# Substitutions in a minibinder against the ATP synthase epsilon chain

The target was the ATP synthase epsilon chain from Pseudomonadota.

Target sequence: MQVNILLPNQIFAQLSGISNLIVETPSGSFGILPHRLDCITPLVPGILTYQCNNQAPQFVAIDQGVLVKTGKQVSISVRRAISGQSLETLQQAVTQEFIHLDEEQQALRAVLAKLETGFLKQFSSLSKQ

Starting minibinder: DDEMYLQGQLAIARILAERGGPRIKELAYEFIGLINSVGTVSPQELVKRAKKLKKKVKKVRKEPVLVLILTIAIDFFIDFNKNRIIREANQ

Structure prediction before any mutation:
């Protein structure tokens, strides 16, 4: 599975051979596998976890964004991303730097928390696999 | 690069056009039109049009998750074009 992490001003990462991807959505953690159905989801600030086969999981702190999976291609468009640090440091960056930057999206996130079950059922990759 | 970023934006917009209700579908097609205009319409004009589209999207009261996705994608398209303006000014 090819995973691209895109910022509006640069390509943050182009990841090949990804077997497992975990992202944070308004409804919680969401796992993405190469052979699952196509999906689209908003992303909340959180830790992106990816794994290449039997290698150790890797972590990226990401800000708000959108994930799209089309076949074995995953495009993750996010406002900001940070990698290359400990998980604890990345978690602190999410809490201290990312969560406070989009008050409009935070208000909408509170509304979406009330609708979380309906959101997950819209994406076929969640209901069939 | 710019092409990879635009392909990501098109993927978002196409899924919204496929799965959205009538109003989201209409707005997603308008967004596709803006993305496909990169290279023929100036980045300054694309920012202006994308801001108008964002206002239309914010008025949609149904499908709040799809509204959020489209809003985020439009904001990133605006930032993408603002970054193009800066890049061109520095060349």
């Amino acid at each position: 599975m090819q995973v691209n992490i895109l910022l509006p001003n640069q390509i943050f990462a182009q990841l090949s051979g990804i077997s497992n991807l975990i992202v944070e959505t308004p409804s919680g953690s969401f796992g993405i596998l190469p052979h699952r159905l196509d999906c689209i989801t908003p992303l909340v600030p959180g830790i992106l976890t990816y794994q290449c086969n039997n290698q150790a999981p890797q972590f990226v702190a990401i800000d708000q964004g959108v994930l799209v999976k089309t076949g074995k291609q995953v495009s993750i468009s996010v406002r900001r991303a940070i990698s290359g640090q400990s998980l604890e440091t990345l978690q602190q960056a999410v809490t201290q730097e990312f969560i406070h930057l989009d008050e409009e999206q935070q208000a909408l996130r509170a509304v979406l928390a009330k609708l979380e079950t309906g959101f997950l059922k819209q994406f076929s990759s969640l209901s069939k696999q | 690069d710019d092409e990879m970023y635009l392909q990501g934006q098109l993927a978002i917009a196409r899924i919204l056009a496929e799965r959205g209700g009538p109003r989201i579908k209409e707005l997603a097609y308008e967004f596709i039109g803006l993305i496909n205009s990169v290279g023929t319409v100036s980045p300054q004009e694309l920012v202006k049009r994308a801001k108008k589209l964002k206002k239309k999207v914010k008025k949609v009261r149904k499908e709040p998750v799809l509204v959020l996705i489209l809003t985020i994608a439009i904001d990133f398209f605006i930032d993408f074009n603002k970054n193009r303006i800066i890049r061109e000014a520095n060349q």

All structures and binding outcomes were computed predictions, and none was measured.

## Helix 4 and its ends

The first candidate, with serine in place of the binder's Asn83, was judged neutral for predicted binding. Asn83 lay on helix 4 against Asn9 in a target loop, and the shorter serine kept that contact. The amide therefore appeared dispensable, and the starting design remained the incumbent.

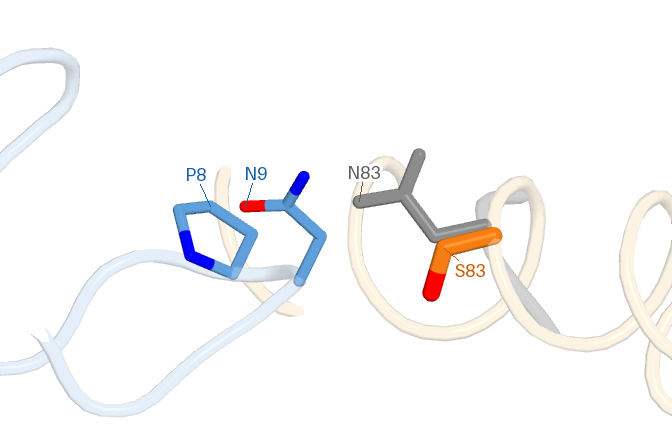
Serine (orange) in place of the binder's Asn83 (gray), with target residues Pro8 and Asn9 in blue. The close-ups each come from a single predicted structure, whose polar contacts are dashed; the text counts only contacts that most of the models share.

The candidate with glutamine in place of Asn83 showed neither gain nor loss in modelled binding. Glutamine carries the same amide on a longer side chain, and it too rested against the target's Asn9. This position seemed to accept polar residues of different lengths.

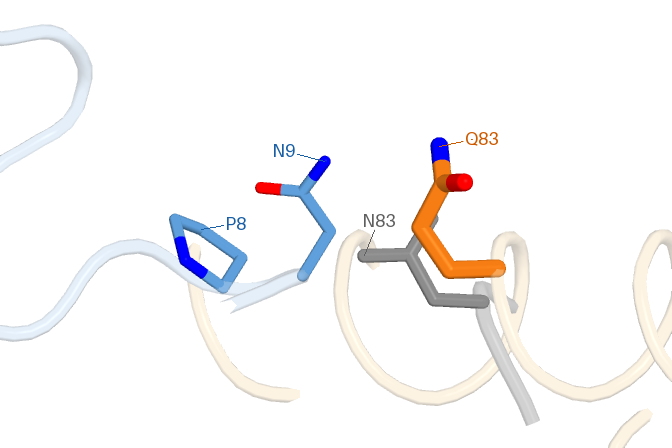
Glutamine in place of Asn83, beside the target's Pro8 and Asn9.

For tryptophan in place of Pro64, the predicted outcome was a tie with the incumbent. Pro64 sat at the opposite end of helix 4, touching Leu115 on a target helix. The much larger indole ring reached only that same leucine, so its extra nonpolar surface apparently went unused.

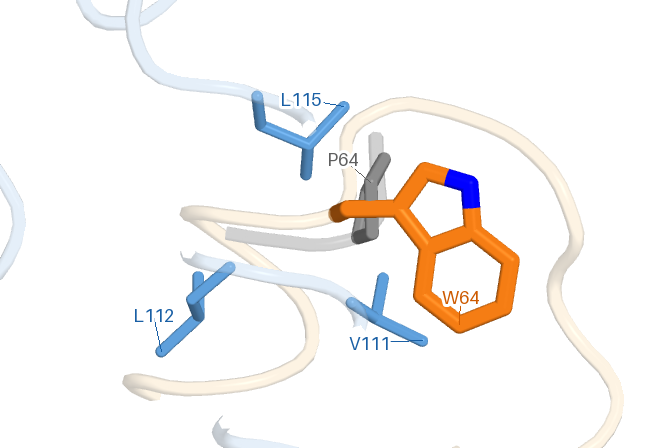
Tryptophan in place of Pro64, with the target's Val111, Leu112 and Leu115.

The net result of phenylalanine in place of Ile69 was far poorer predicted binding. From helix 4, Ile69 had nestled against the target's strand residues Ile40, Thr41, Pro42 and Val66, a largely nonpolar patch suited to an aliphatic side chain. The candidate could not be placed reliably on the target. The rigid ring may have been too large for the site, although no dependable contacts were available to confirm this.

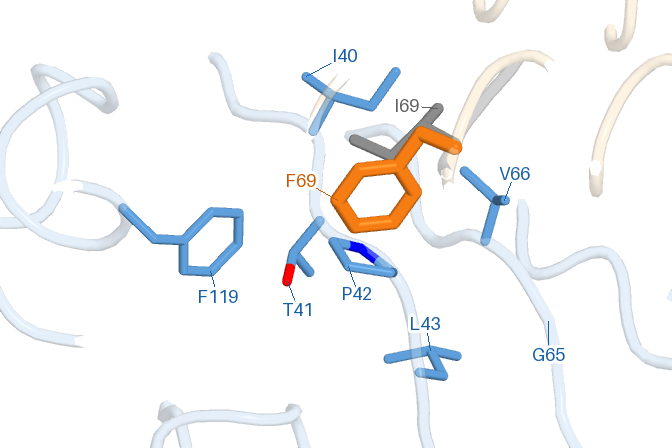
Phenylalanine in place of Ile69, laid onto the earlier design's pose, with target residues including Ile40, Thr41, Pro42 and Val66.

Serine in place of Thr71 was rated neutral for computed binding. Neither side chain at this helix 4 position made persistent contact with the target, which probably explained why removing a methyl group mattered so little.

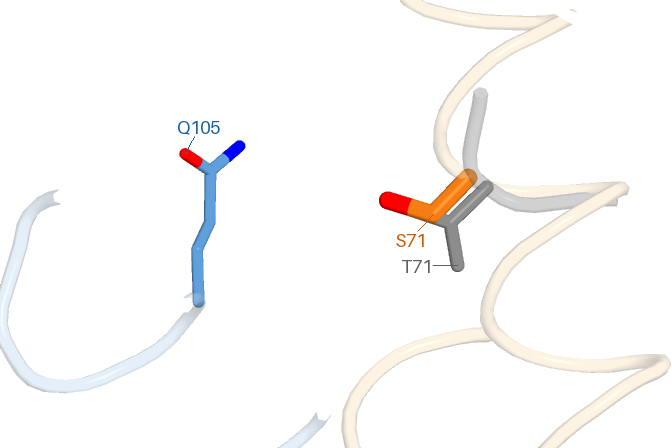
Serine in place of Thr71, shown with the target's Gln105.

## Helix 1 and the start of helix 4

The candidate with asparagine in place of Ile12 was predicted to bind worse and was dropped. Ile12 projected from helix 1 onto the target's Ile40, Val66 and Val68, whereas the asparagine version had no trustworthy bound arrangement. Asparagine is fairly close to isoleucine in size, but its amide would be expected to give up water without finding hydrogen-bond partners among these side chains.

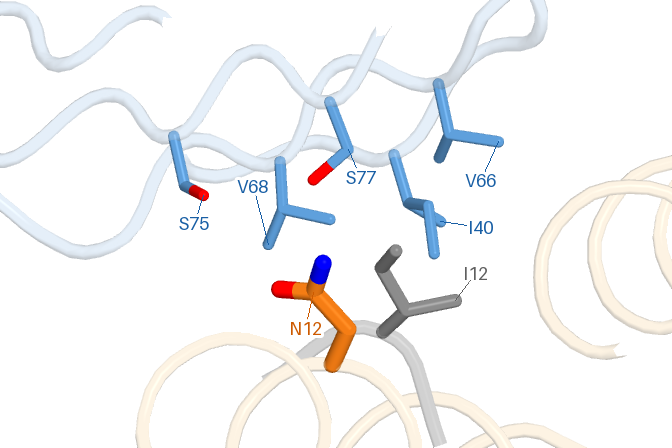
Asparagine in place of Ile12, with the target's Ile40, Val66, Val68, Ser75 and Ser77.

Relative to the incumbent, phenylalanine in place of Pro64 left predicted binding about level. The ring kept the contact with the target's Leu115 and also reached Leu112. As with tryptophan, a larger nonpolar group beside this target helix brought no evident benefit, and proline was retained.

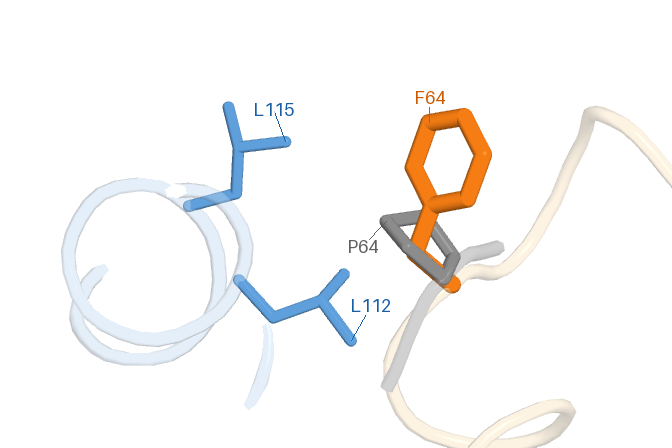
Phenylalanine in place of Pro64, beside the target's Leu112 and Leu115.

Phenylalanine in place of Ile12 resulted in much weaker modelled binding. No convincing complex emerged to show what replaced the isoleucine's contacts with the target's Ile40, Val66 and Val68. Taken with the asparagine result, this suggested that the site required a suitable shape as well as hydrophobic character.

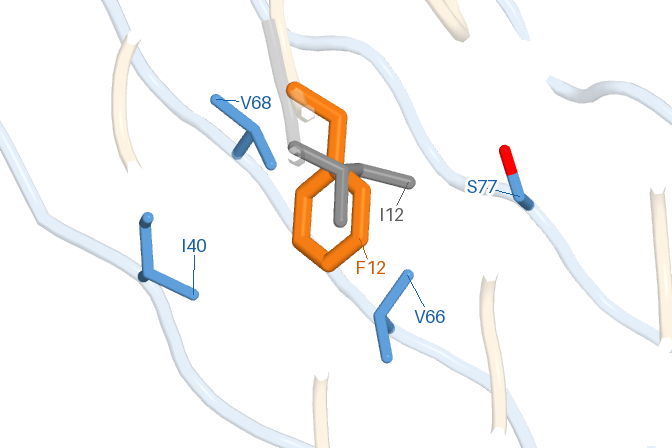
Phenylalanine in place of Ile12, with the target's Ile40, Val66, Val68 and Ser77.

Phenylalanine in place of Tyr5 was judged a winner for predicted binding. On helix 1, Tyr5 had lain against the target's Leu6, Leu7 and Pro8. The phenylalanine stayed on Leu7 and Pro8 but no longer touched Leu6, so added contact could not explain the gain. One possibility was that a ring without a hydroxyl was easier to bury against this nonpolar stretch. The candidate became the incumbent, and Phe5 was carried forward.

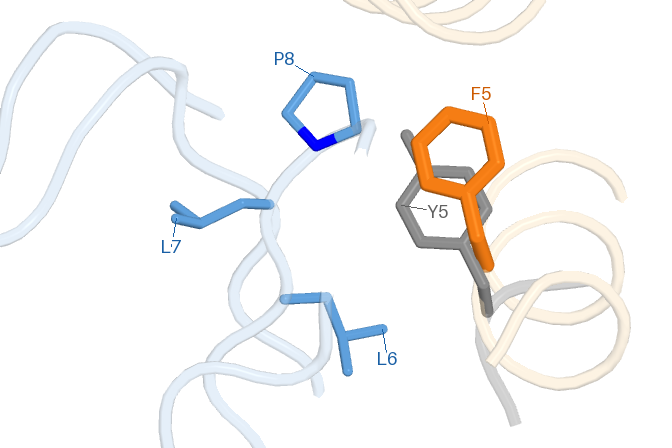
Phenylalanine in place of Tyr5, with the target's Leu6, Leu7 and Pro8.

The candidate with lysine in place of Ala11 was computed to bind no better and no worse than the new incumbent. Ala11, on helix 1, had no lasting contact with the target, while lysine extended to the target's Val68. Any benefit from its aliphatic stem may have been offset by bringing a charge near a nonpolar surface. Alanine was kept.

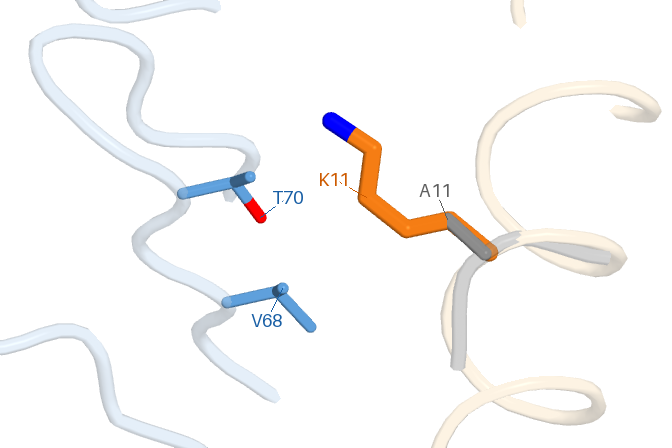
Lysine in place of Ala11, near the target's Val68 and Thr70.

The predicted outcome for isoleucine in place of Pro64, measured against the incumbent's, was a large loss. In this background neither proline nor isoleucine touched the target consistently, although the binder's Phe5 lost its contact with the target's Leu7. Local contacts did not account for so large an effect. Because aromatic residues had been tolerated here in the starting design, a strict need for proline seemed unlikely, and either isoleucine's branched shape or the changed background may have mattered.

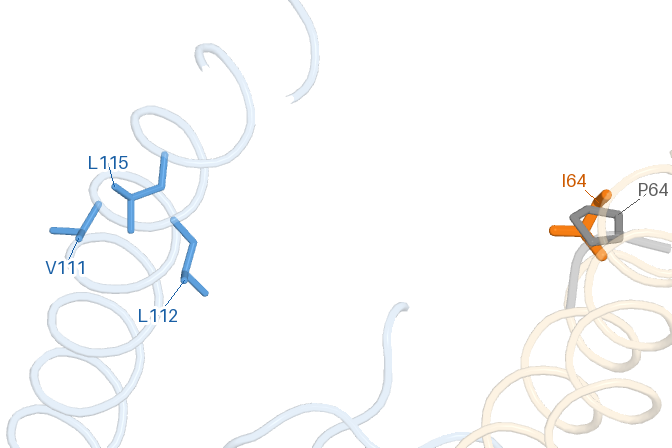
Isoleucine in place of Pro64, with the target's Val111, Leu112 and Leu115.

## Helix 3 and the surface around the target's Pro42

Overall, tyrosine in place of Lys58 left predicted binding unaffected. Lys58, on helix 3, had formed a salt bridge with the target's Glu104 in the starting design but had no stable target partner in the incumbent. Tyrosine hydrogen-bonded to the target's Asp102 and lay against Glu104 and Gln105, and the binder's Pro64 gained contact with the target's Leu112. The binder's Asp75 also hydrogen-bonded to Gln105 but came close to the like-charged Asp102. That repulsion may have cancelled the added interactions, and the substitution was not adopted.

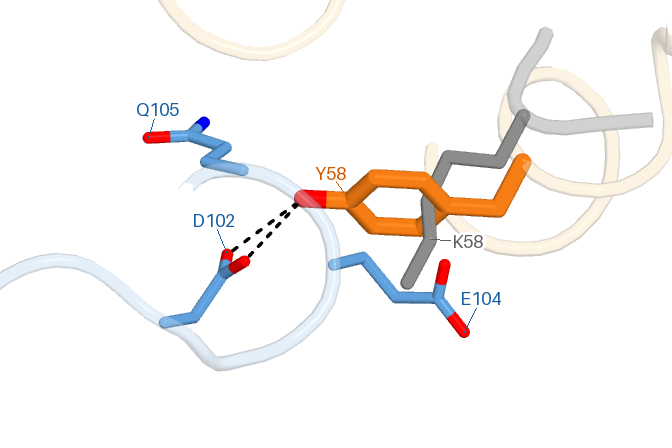
Tyrosine in place of Lys58, with the target's Asp102, Glu104 and Gln105.

Phenylalanine in place of Ile69, now in the Phe5 background, was rated a loser for predicted binding by a wide margin. The isoleucine had still occupied the patch formed by the target's Ile40, Thr41, Pro42 and Val66, and the candidate again lacked a well-defined bound position. The repeat supported the inference that an aromatic ring did not fit there.

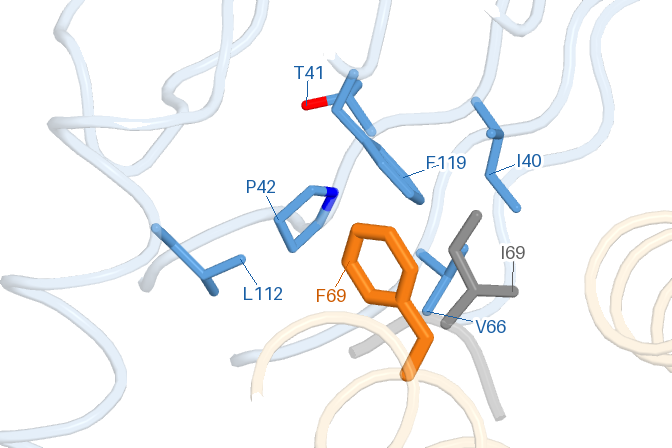
Phenylalanine in place of Ile69, with the target's Ile40, Thr41, Pro42, Val66, Leu112 and Phe119.

The candidate with phenylalanine in place of Leu68 was set aside for weaker modelled binding. Leu68, on helix 4, bridged the target's strand residue Pro42 and helix residue Leu108. Phenylalanine kept those partners and added Leu112, but the neighbouring binder residue Ile69 lost contact with the target's Thr41. The bulkier side chain may have made its new contact at the expense of the fit of Ile69.

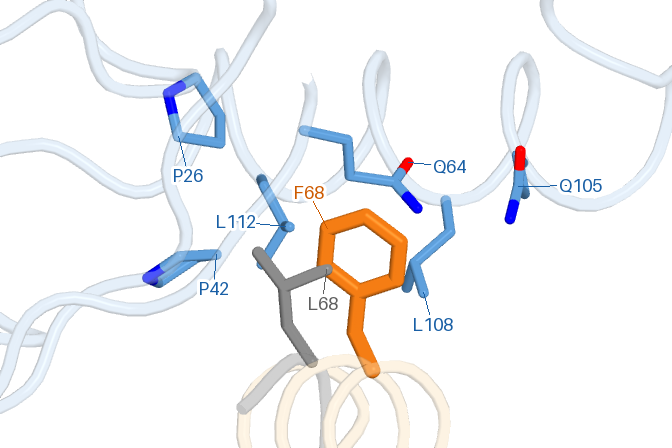
Phenylalanine in place of Leu68, with target residues including Pro42, Leu108 and Leu112.

## The strand carrying the target's Ile40

Compared with the incumbent, serine in place of Ile15 gave a gain in predicted binding. Ile15 had reached from helix 1 to the target's Ile40 and Val68, and serine retained only Ile40. However, the binder's Leu16 and Arg19 now also settled against Ile40, and Arg19 hydrogen-bonded to the backbone of the target's Asp38. The smaller residue plausibly let this part of the helix sit closer to the strand. Ser15 joined Phe5 in the new incumbent.

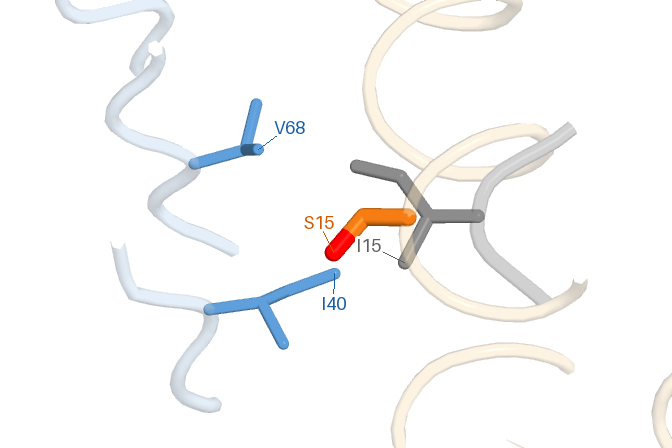
Serine in place of Ile15, with the target's Ile40 and Val68.

The net effect of glycine in place of Ile69 was far poorer computed binding. Where isoleucine had covered the target's Ile40, Thr41, Pro42 and Val66, glycine only grazed Pro42 and Val66. The binder's Arg19 shifted from the target's Ile40 to Cys39, and the binder's Asn83 parted from the target's Asn9. Removing the side chain probably left a cavity, and glycine's flexibility may also have loosened helix 4.

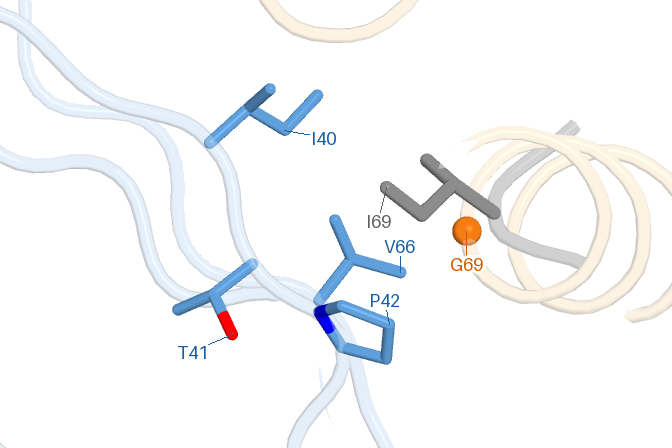
Glycine in place of Ile69, with the target's Ile40, Thr41, Pro42 and Val66.

Valine in place of Ile69 was judged detrimental to predicted binding, though less so than glycine. It preserved the contacts with the target's Ile40, Pro42 and Val66 but did not reach Thr41, and the binder's Arg19 again moved from the target's Ile40 to Cys39. Valine is just one methylene smaller than isoleucine, so the site appeared sensitive to even modest underfilling.

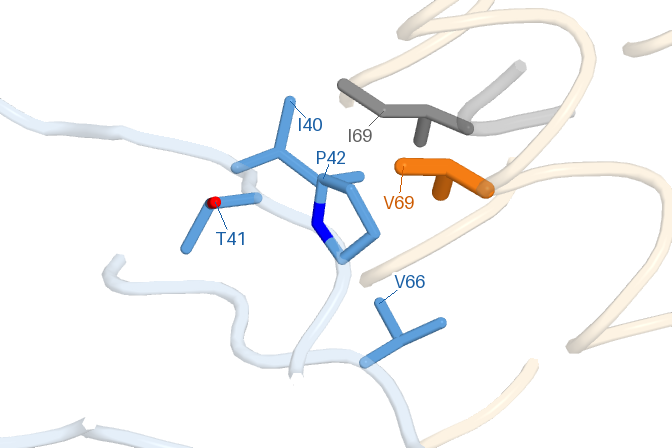
Valine in place of Ile69, beside the target's Ile40, Thr41, Pro42 and Val66.

## Helix 2 and the surface around the target's Val78

The candidate with asparagine in place of Tyr29 neither gained nor lost predicted affinity. This position lay on helix 2, where neither residue engaged the target in a sustained way. Its distance from the interface probably explained the tolerance of so large a chemical change, and the incumbent stood.

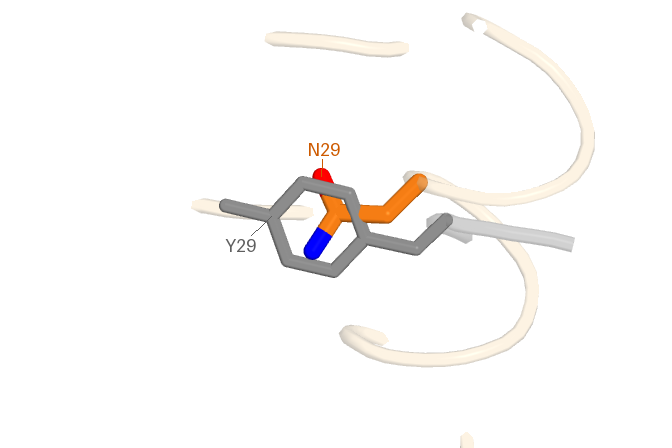
Asparagine in place of Tyr29, with no target residue near enough to be drawn.

For leucine in place of Phe76, the predicted outcome relative to the incumbent was a gain. Phe76 had spread from helix 4 across the target's Pro8, Gly65, Ser77, Val78 and Arg79. Leucine kept Ser77, Val78 and Arg79 while releasing Pro8 and Gly65. The contacts alone did not explain the improvement, but a smaller nonpolar side chain may have let the helix seat more comfortably on the strands. Leu76 was retained.

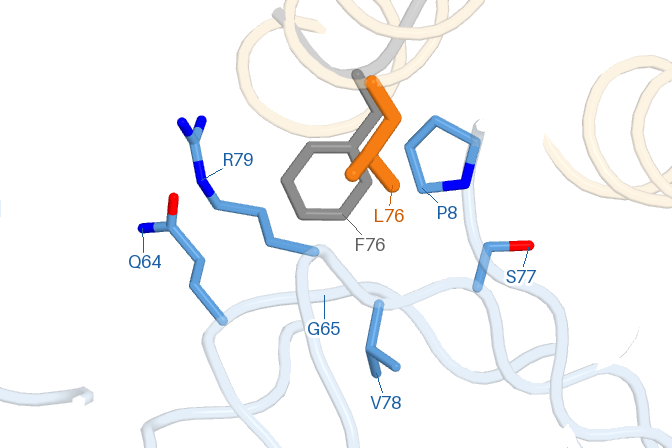
Leucine in place of Phe76, with the target's Pro8, Gln64, Gly65, Ser77, Val78 and Arg79.

## The complete interface

The best design overall carried phenylalanine in place of Tyr5, serine in place of Ile15 and leucine in place of Phe76. It was predicted to bind far better than the starting design, and its interface was modelled with confidence.

Final sequence: DDEMFLQGQLAIARSLAERGGPRIKELAYEFIGLINSVGTVSPQELVKRAKKLKKKVKKVRKEPVLVLILTIAIDLFIDFNKNRIIREANQ

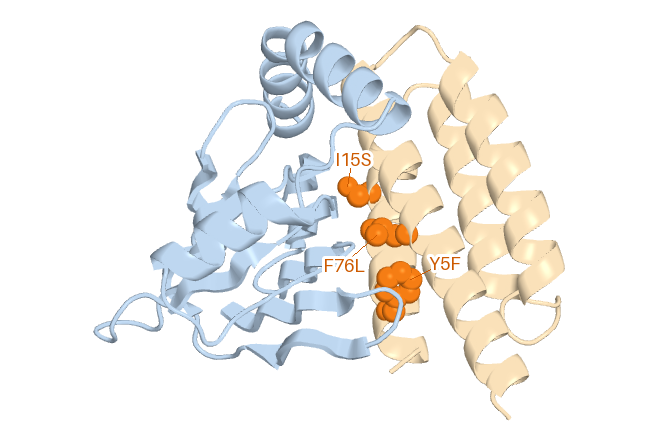
The final complex, with the target in pale blue, the binder in pale orange and the side chains that differ from the start as orange spheres.

The predictions favored closely fitted aliphatic side chains on the target's nonpolar strand surface around Ile40, Pro42, Val66 and Val68. The binder's Ile69 outperformed both larger and smaller replacements, Ile12 outperformed a polar and an aromatic one, and Leu68 was preferred to phenylalanine.

Around that core, the predictions favored trimmed binder side chains. These were phenylalanine at position 5 against the target's Leu7 and Pro8, leucine at 76 against the target's Ser77 to Arg79, and serine at 15, which appeared to give the binder's Leu16 and Arg19 access to the target's Ile40. The binder's Met4, Val65, Ile72 and Phe80 supplied further packing, and its Asp79 formed a salt bridge with the target's Arg79, but none of these was varied, so their importance remained untested.

The substitutions tried at binder positions 11, 29, 58, 71 and 83 offered no predicted advantage, even when they added contacts, and neither did aromatic residues at 64. The predictions argued for avoiding aromatic bulk at 12, 68 and 69, a polar amide at 12, a shortened side chain at 69 and isoleucine at 64.